# Editing a nanobody against a stress-response A/B barrel protein

The target is a stress-response A/B barrel domain-containing protein from Actinomycetes, possibly a single domain of it. Its site is largely helical, mixing charged side chains with leucines and phenylalanines, with a few strand residues alongside.

Target sequence: MIRNVVLGRIDPDATEEVRFGLDTGLLGLAGMRPAGLVGPMRIGFDAGLREGGWSFAITNDWVDAAAYQAYDVDPEHGEFRALVGRACLEVARVQFETPDLPPDDHDPALPTDPEPLGL

Starting nanobody: QVQLVESGGGLVQPGGSLRLSCAASGSIAYMLEVGWYRQAPGEQRESVASMGFSGRIQYADSVKGRFTISRDNAKNTVALQMNSLKPEDTAVYYCHALRLFGRTKTDYWGQGTQVTVSS

Computed backbone of the complex, before any changes:
């Protein structure tokens, strides 16, 4: 299984338009359900527990590298990624192998809302 | 469906304070935006304060430094603390939420609460 981790540092000087794009992009990513995704798309904002942290993190898990690679080049993903990237001074990425397949840890009832994103 | 219900309006003297609260019947955690609008008689409805998914906050110029928006995702509430009230703040105040579903935006509105600042 492949775990993808993306960290972003929000540009404090980003315009209101760019910040609106950040919110749109993050919610767009959170709503995606690509083939080979294991569990939910996760987005979290820094909780302020330590100084010098990043502004937010995105995590998602994939059955294999091929599933991640298909997601990486997906045009819908690319559109949302561009919106997020415009809002950031810096973005860091890692994709690593995990020996676990955690079905109970990654099975929220995501598709139960009649509208995508059930938000 | 999300239903929004405002409370906390009323009559107050100039220089006074009020706290508006908006109770949502569903989750507001993943709304693209939540906030407050107001409409005085014969006027167009105008944005007063808003908060985005990533915590971006905007205020109308006329209320900056006097009004504070806050959100409690666990309680599904949005609040507007209004200090140093002026007669010009007299209006019906509406709670608003904006949901993003794919590329479609859906607005939710409360029925409004009257704020009257007597001269």
């Amino acid at each position: 299984m492949i775990r993808n981790v993306v960290l972003g540092r929000i540009d404090p000087d980003a315009t209101e338009e760019v910040r609106f794009g950040l919110d749109t992009g993050l919610l767009g990513l959170a709503g995606m359900r690509p083939a080979g995704l294991v569990g939910p798309m996760r987005i979290g904002f820094d909780a302020g527990l330590r100084e010098g942290g990043w502004s937010f993190a995105i995590t998602n898990d994939w059955v294999d590298a091929a599933a991640y690679q298909a997601y990486d080049v997906d045009p819908e993903h690319g559109e949302f990624r561009a919106l997020v990237g415009r809002a950031c001074l810096e973005v860091a990425r890692v994709q690593f192998e995990t020996p676990d397949l955690p079905p109970d840890d990654h099975d929220p009832a995501l598709p139960t809302d009649p509208e995508p994103l059930g938000l | 469906q999300v239903q929004l219900v405002e409370s906390g309006g009323g009559l107050v003297q100039p220089g006074g304070s009020l706290r508006l609260s908006c109770a949502a019947s569903g989750s507001i955690a993943y709304m693209l935006e939540v906030g407050w609008y107001r409409q005085a008689p014969g006027e167009q409805r105008e944005s007063v304060a808003s908060m985005g998914f990533s915590g971006r906050i905007q205020y109308a110029d006329s209320v900056k430094g006097r009004f504070t928006i806050s959100r409690d995702n666990a309680k599904n509430t949005v609040a507007l603390q209004m200090n140093s009230l002026k007669p010009e703040d007299t209006a019906v105040y509406y709670c608003h939420a904006l949901r993003l579903f794919g590329r479609t935006k859906t607005d939710y509105w409360g029925q409004g609460t009257q704020v009257t600042v007597s001269s």

Numbering is sequential along each chain and follows no antibody scheme. All structures and binding outcomes here are computed, not measured. Each mutant is compared with the parent sequence, the best design so far, and edited residues always belong to the nanobody.

## Y30G and G52V

Tyr30 in CDR1 rests on target Leu27, while Gly52 in CDR2 grazes target Asp23. The mutant is strongly disfavored by the calculation. It has no reliable pose. Glycine may forfeit a hydrophobic contact, or valine may crowd Asp23.

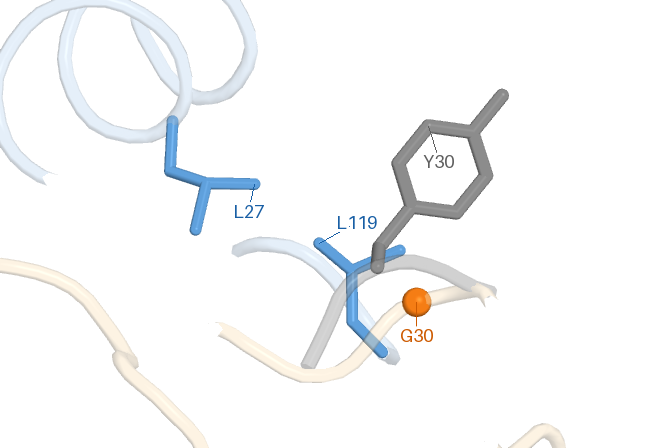
Y30G overlaid on the parent pose near target Leu27 and Leu119, with the old side chain gray, the new one orange and target residues blue. Throughout, dashed lines are the polar contacts of just the one model drawn; the description keeps to bonds found in a majority of the models.

## F101Y

Phe101 in CDR3 has no persistent target contact. The edit is predicted to be neutral. Tyrosine also finds no partner, which probably explains the tolerance.

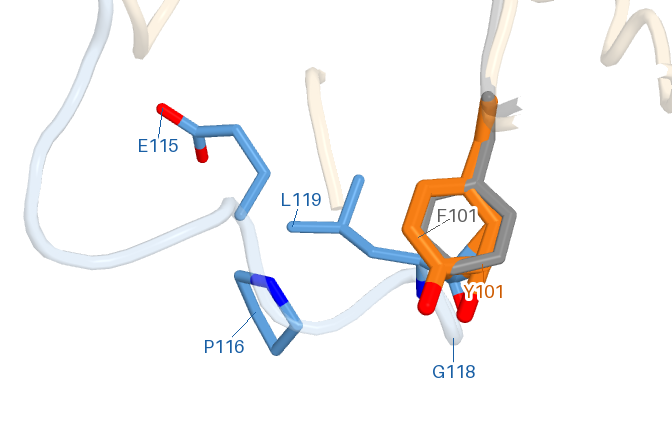
F101Y with target Glu115, Pro116 and Leu119.

## F53W and S54Y

In CDR2, Phe53 lies against target Asp23, Leu26, Leu27 and Phe45, and its backbone hydrogen-bonds to Asp23. Ser54 hydrogen-bonds to target Arg19 and Asp23 and touches Phe45. Predicted affinity is much lower. Trp53 keeps the old contacts and reaches Ile43, but Tyr54 retains only Phe45, and the pose moves. The lost hydrogen bonds are a plausible cause, although the combined bulk may also matter.

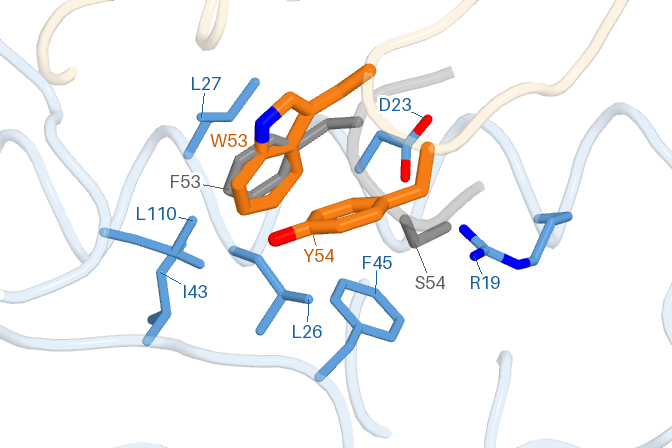
F53W and S54Y with target Arg19, Asp23, Leu26, Leu27 and Phe45.

## S27T

Ser27 in CDR1 makes no lasting target contact. Predicted affinity is essentially unchanged. Threonine touches target Asp113, while the nanobody's Gln58 loses its hydrogen bond to target Glu16; neither change appears decisive.

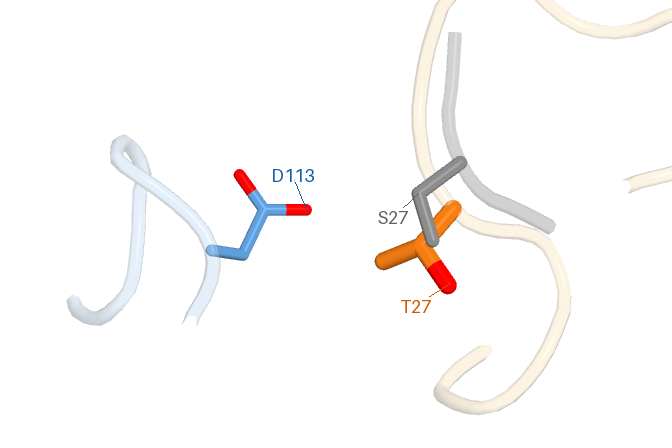
S27T with target Asp113.

## Y30F and F101Y

Tyr30 contacts target Leu27, and Phe101 has no regular partner. Together the edits are predicted to be neutral. Phe30 preserves the Leu27 contact and Tyr101 stays unengaged, suggesting that the hydroxyl of Tyr30 is dispensable.

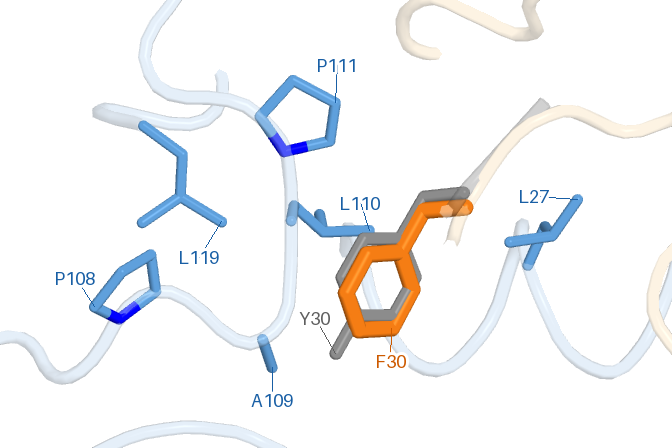
Y30F with target Leu27, Leu110 and Pro111.

## Y30V and L100T

These edits shrink Tyr30, beside target Leu27, and Leu100 in CDR3, beside target Thr24. The calculation shows no real preference. In a shifted pose, Val30 only brushes Leu27, but Thr100 now meets it and the nanobody's Leu32 picks up Thr24. This exchange of partners may compensate for the smaller side chains.

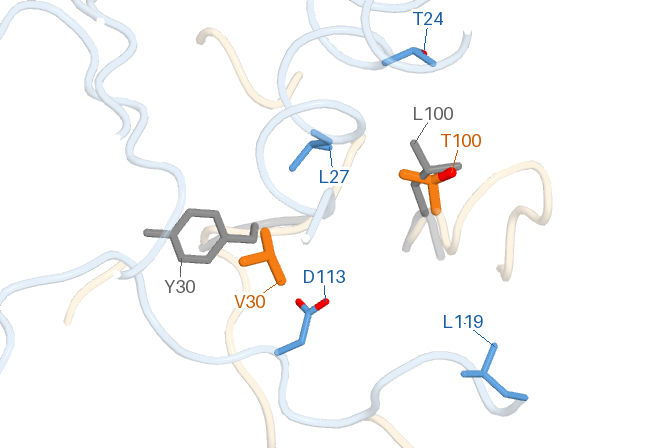
Y30V and L100T with target Thr24 and Leu27.

## L32F and R103T

Leu32 in CDR1 sits against target Phe20, Asp23 and Leu27; Arg103 in CDR3 forms a salt bridge with target Glu79. The pair is predicted to be highly deleterious. No dependable pose emerges. A ring may not fit the leucine's space, and threonine cannot supply the salt bridge, so either edit could be responsible.

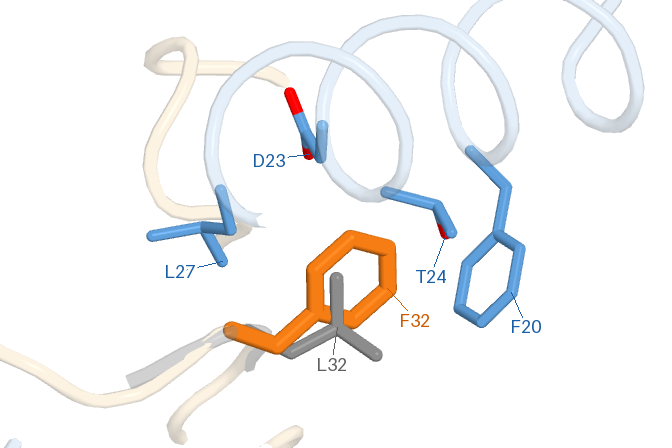
L32F overlaid on the parent pose with target Phe20, Asp23, Thr24 and Leu27.

## K105R

Lys105 in CDR3 leans on target Phe20. The edit is predicted to be neutral. Although the pose shifts, arginine keeps this contact, as one might expect of another long, cationic side chain.

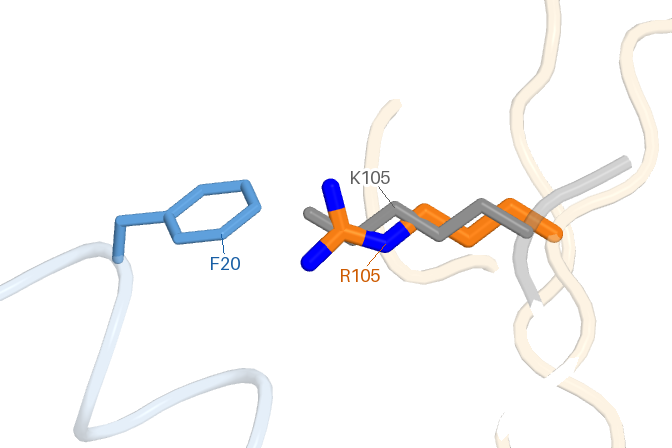
K105R with target Phe20.

## S54R and L100F

Ser54 hydrogen-bonds to target Arg19 and Asp23, and Leu100 touches target Thr24. The calculation heavily disfavors this mutant. Phe100 keeps Thr24. Arg54 gains a salt bridge to Asp23 and a hydrogen bond to the Arg19 backbone, but brings its charge close to that of Arg19. The pose moves and Phe53 loses its backbone hydrogen bond, so repulsion and crowding may outweigh the gains.

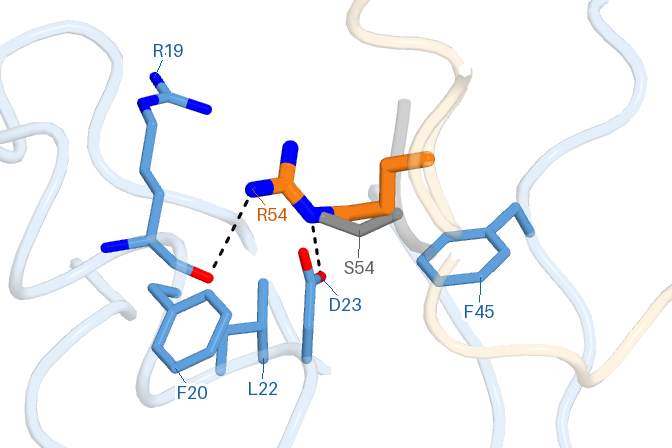
S54R with target Arg19, Leu22, Asp23 and Phe45.

## L32V and S54T

Leu32 contacts target Phe20, Asp23 and Leu27, while Ser54 bridges target Arg19 and Asp23. Predicted affinity is lower. Val32 holds Leu27 and gains Thr24 but releases Phe20 and Asp23. Thr54 retains the hydrogen bonds and adds Leu22, yet the pose shifts, Phe53 loses its backbone bond, and the nanobody's Glu33 approaches the like-charged target Glu16. Both positions may be sensitive to shape.

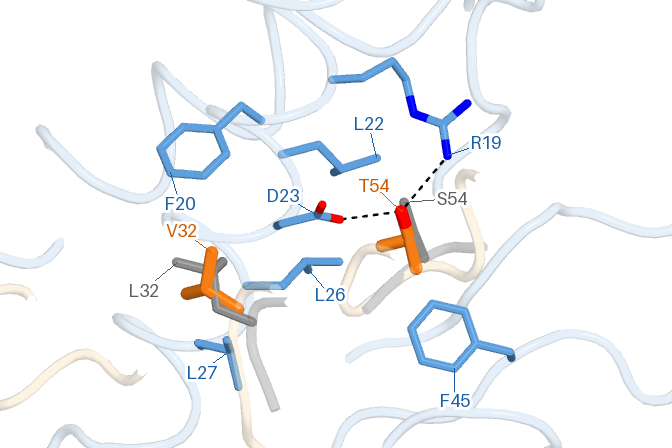
S54T and L32V with target Arg19, Phe20, Asp23 and Leu27.

## L32R and F53W

Both Leu32 and Phe53 touch target Asp23 and Leu27. The edits are predicted to be severely deleterious. The nanobody cannot be placed with confidence, perhaps because arginine brings charge into hydrophobic packing while tryptophan demands more room.

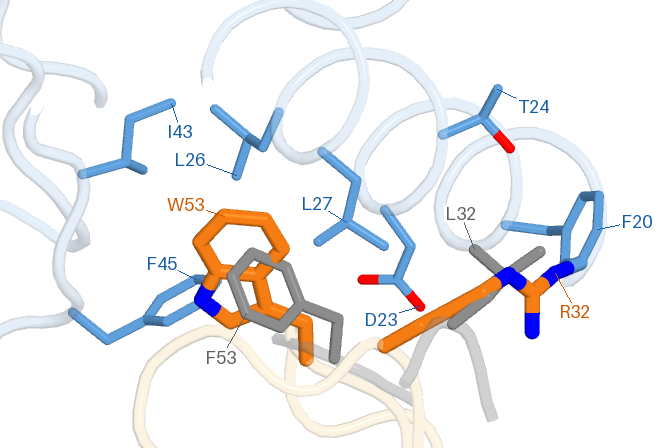
F53W and L32R overlaid on the parent pose with target Phe20, Asp23, Leu27 and Phe45.

## E33R and R56N

Glu33 in CDR1 has no stable target contact. Arg56 in CDR2 forms salt bridges with target Glu16 and Asp23 and lies against Arg19 and Phe20. The mutant is favored by the calculation and becomes the parent sequence. In the adjusted pose, Asn56 hydrogen-bonds to Glu16 and still touches Arg19, Arg33 skims Glu16, and Leu32 gains target Thr24. Removing a negative charge near Glu16 and a positive one near Arg19 may repay the lost salt bridges, though neither edit is tested alone.

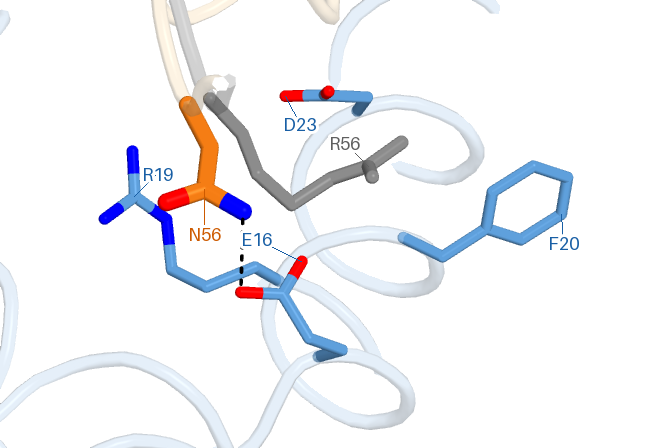
R56N with target Glu16, Arg19, Phe20 and Asp23.

## S54H and F101L

Ser54 still bonds to target Arg19 and Asp23, and Phe101 remains unengaged. The pair is predicted to be deleterious. His54 keeps the hydrogen bonds and presses against Arg19 and Leu22, while Asn56 loses its Arg19 contact. Since Leu101 finds no partner, the bulk of histidine is the likelier cause.

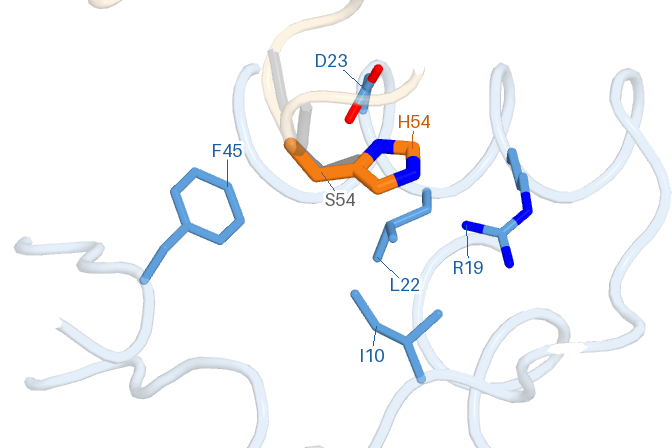
S54H with target Arg19, Leu22, Asp23 and Phe45.

## F53D and K105I

In this parent, Phe53 contacts target Asp23, Leu26, Leu27, Ile43 and Phe45; Lys105 contacts target Phe20. Predicted affinity is far lower. The model settles on no trustworthy pose. Aspartate seems ill suited to a hydrophobic patch bordered by Asp23, although a contribution from Ile105 cannot be excluded.

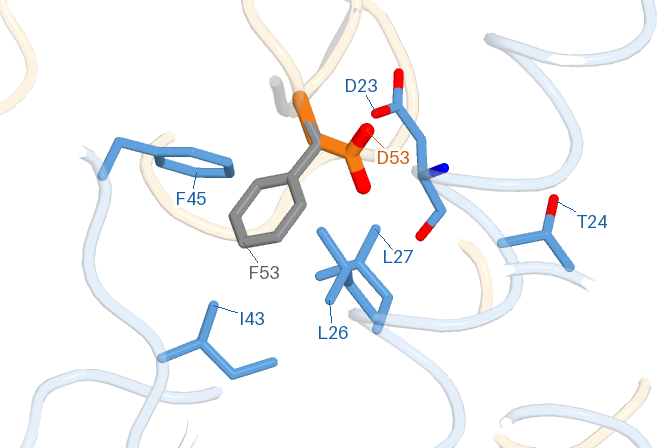
F53D overlaid on the parent pose with target Asp23, Leu26, Leu27, Ile43 and Phe45.

## F53Q and L100F

Phe53 covers the target's hydrophobic patch, and Leu100 here touches target Thr24 and Leu27. This mutant is sharply disfavored by the calculation. Its pose is uncertain. Glutamine, though uncharged, probably cannot replace the ring's nonpolar surface.

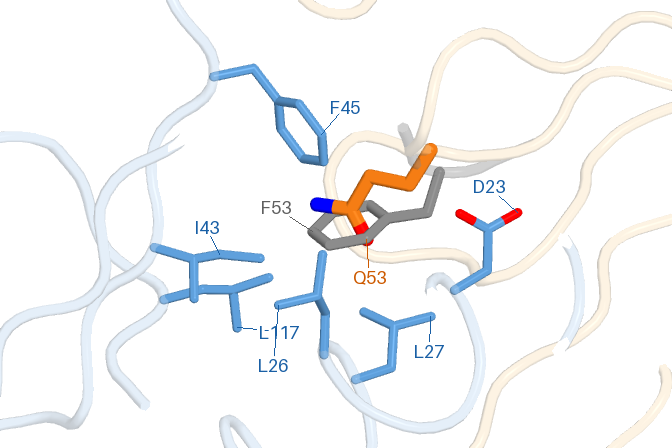
F53Q with target Asp23, Leu26, Leu27, Ile43 and Phe45.

## Q58V and K105F

Gln58 in CDR2 touches and hydrogen-bonds to target Glu16, while Lys105 rests on target Phe20. Predicted affinity is higher, and both edits enter the parent sequence. Val58 stays against Glu16 without the hydrogen bond, and Phe105 makes only glancing contact with Phe20. These contacts do not explain the gain.

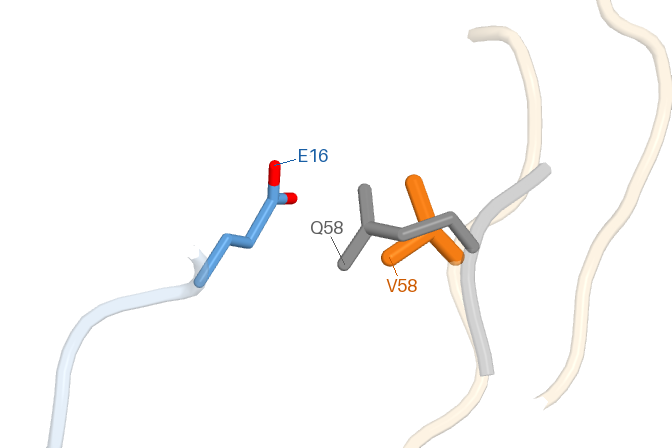
Q58V with target Glu16.

## L100F

Leu100 now contacts target Thr24. The edit is predicted to be beneficial and joins the parent sequence. Phenylalanine keeps Thr24 and reaches target Phe80, plausibly extending the hydrophobic interface. This suggests that the earlier L100F mutants suffered from their accompanying edits, although their parents also differed.

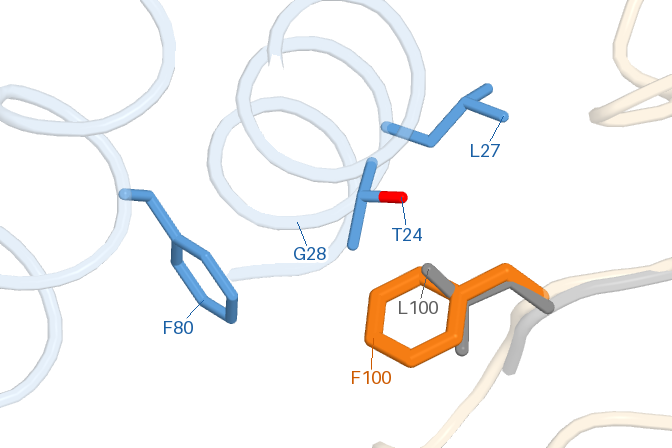
L100F with target Thr24, Leu27, Gly28 and Phe80.

## S54R and N56S

Ser54 hydrogen-bonds to target Arg19 and Asp23, and Asn56 lies against Arg19. The calculation strongly disfavors the pair. Arg54 again pairs with Asp23 at the price of approaching Arg19, and Ser56 has no consistent contact. Phe53 loses its backbone bond and Val58 leaves target Glu16, suggesting that a long cation at position 54 unsettles CDR2.

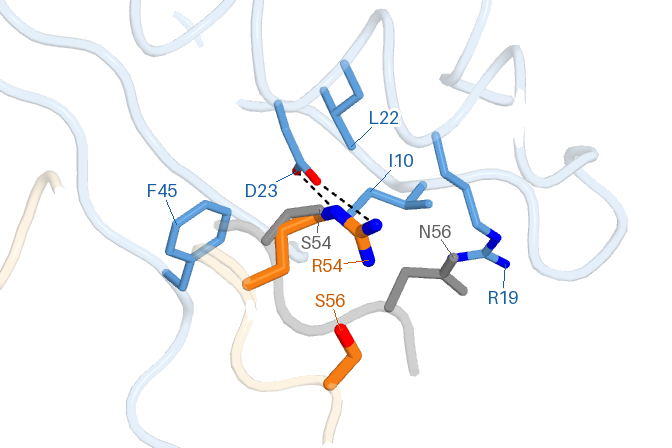
S54R and N56S with target Arg19, Leu22, Asp23 and Phe45.

## The resulting design

The best design carries E33R, R56N, Q58V, L100F and K105F. Its interface is modelled with confidence, and its predicted affinity is much higher than that of the starting nanobody.

Final sequence: QVQLVESGGGLVQPGGSLRLSCAASGSIAYMLRVGWYRQAPGEQRESVASMGFSGNIVYADSVKGRFTISRDNAKNTVALQMNSLKPEDTAVYYCHALRFFGRTFTDYWGQGTQVTVSS

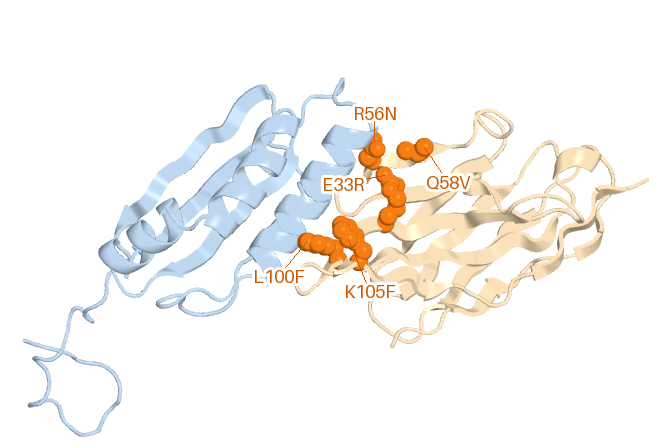
The final complex, with the target pale blue, the nanobody pale orange and side chains that differ from the start as orange spheres.

## What the predictions favor

The predictions favor a core of nanobody Leu32, Phe53 and Ser54. Leucine fits against target Phe20, Asp23, Thr24 and Leu27; phenylalanine covers Leu26, Leu27 and Phe45; and the small, polar serine hydrogen-bonds to Arg19 and Asp23. Every mutant altering this core is disfavored, though each carries a second edit.

Around the core, they favor Phe100 reaching target Phe80 and retain Arg103, which forms salt bridges with target Glu76 and Glu79. Arg33 with Asn56, and Val58 with Phe105, are supported only as pairs. In the final model, Asn56 meets target Arg19, Val58 meets Glu16, and both Leu98 and Phe105 meet Phe20. Positions 27, 30 and 101 tolerate modest changes.

The calculations argue against resizing or charging position 32, placing polar residues or tryptophan at 53, and enlarging 54, especially with a positive charge beside target Arg19.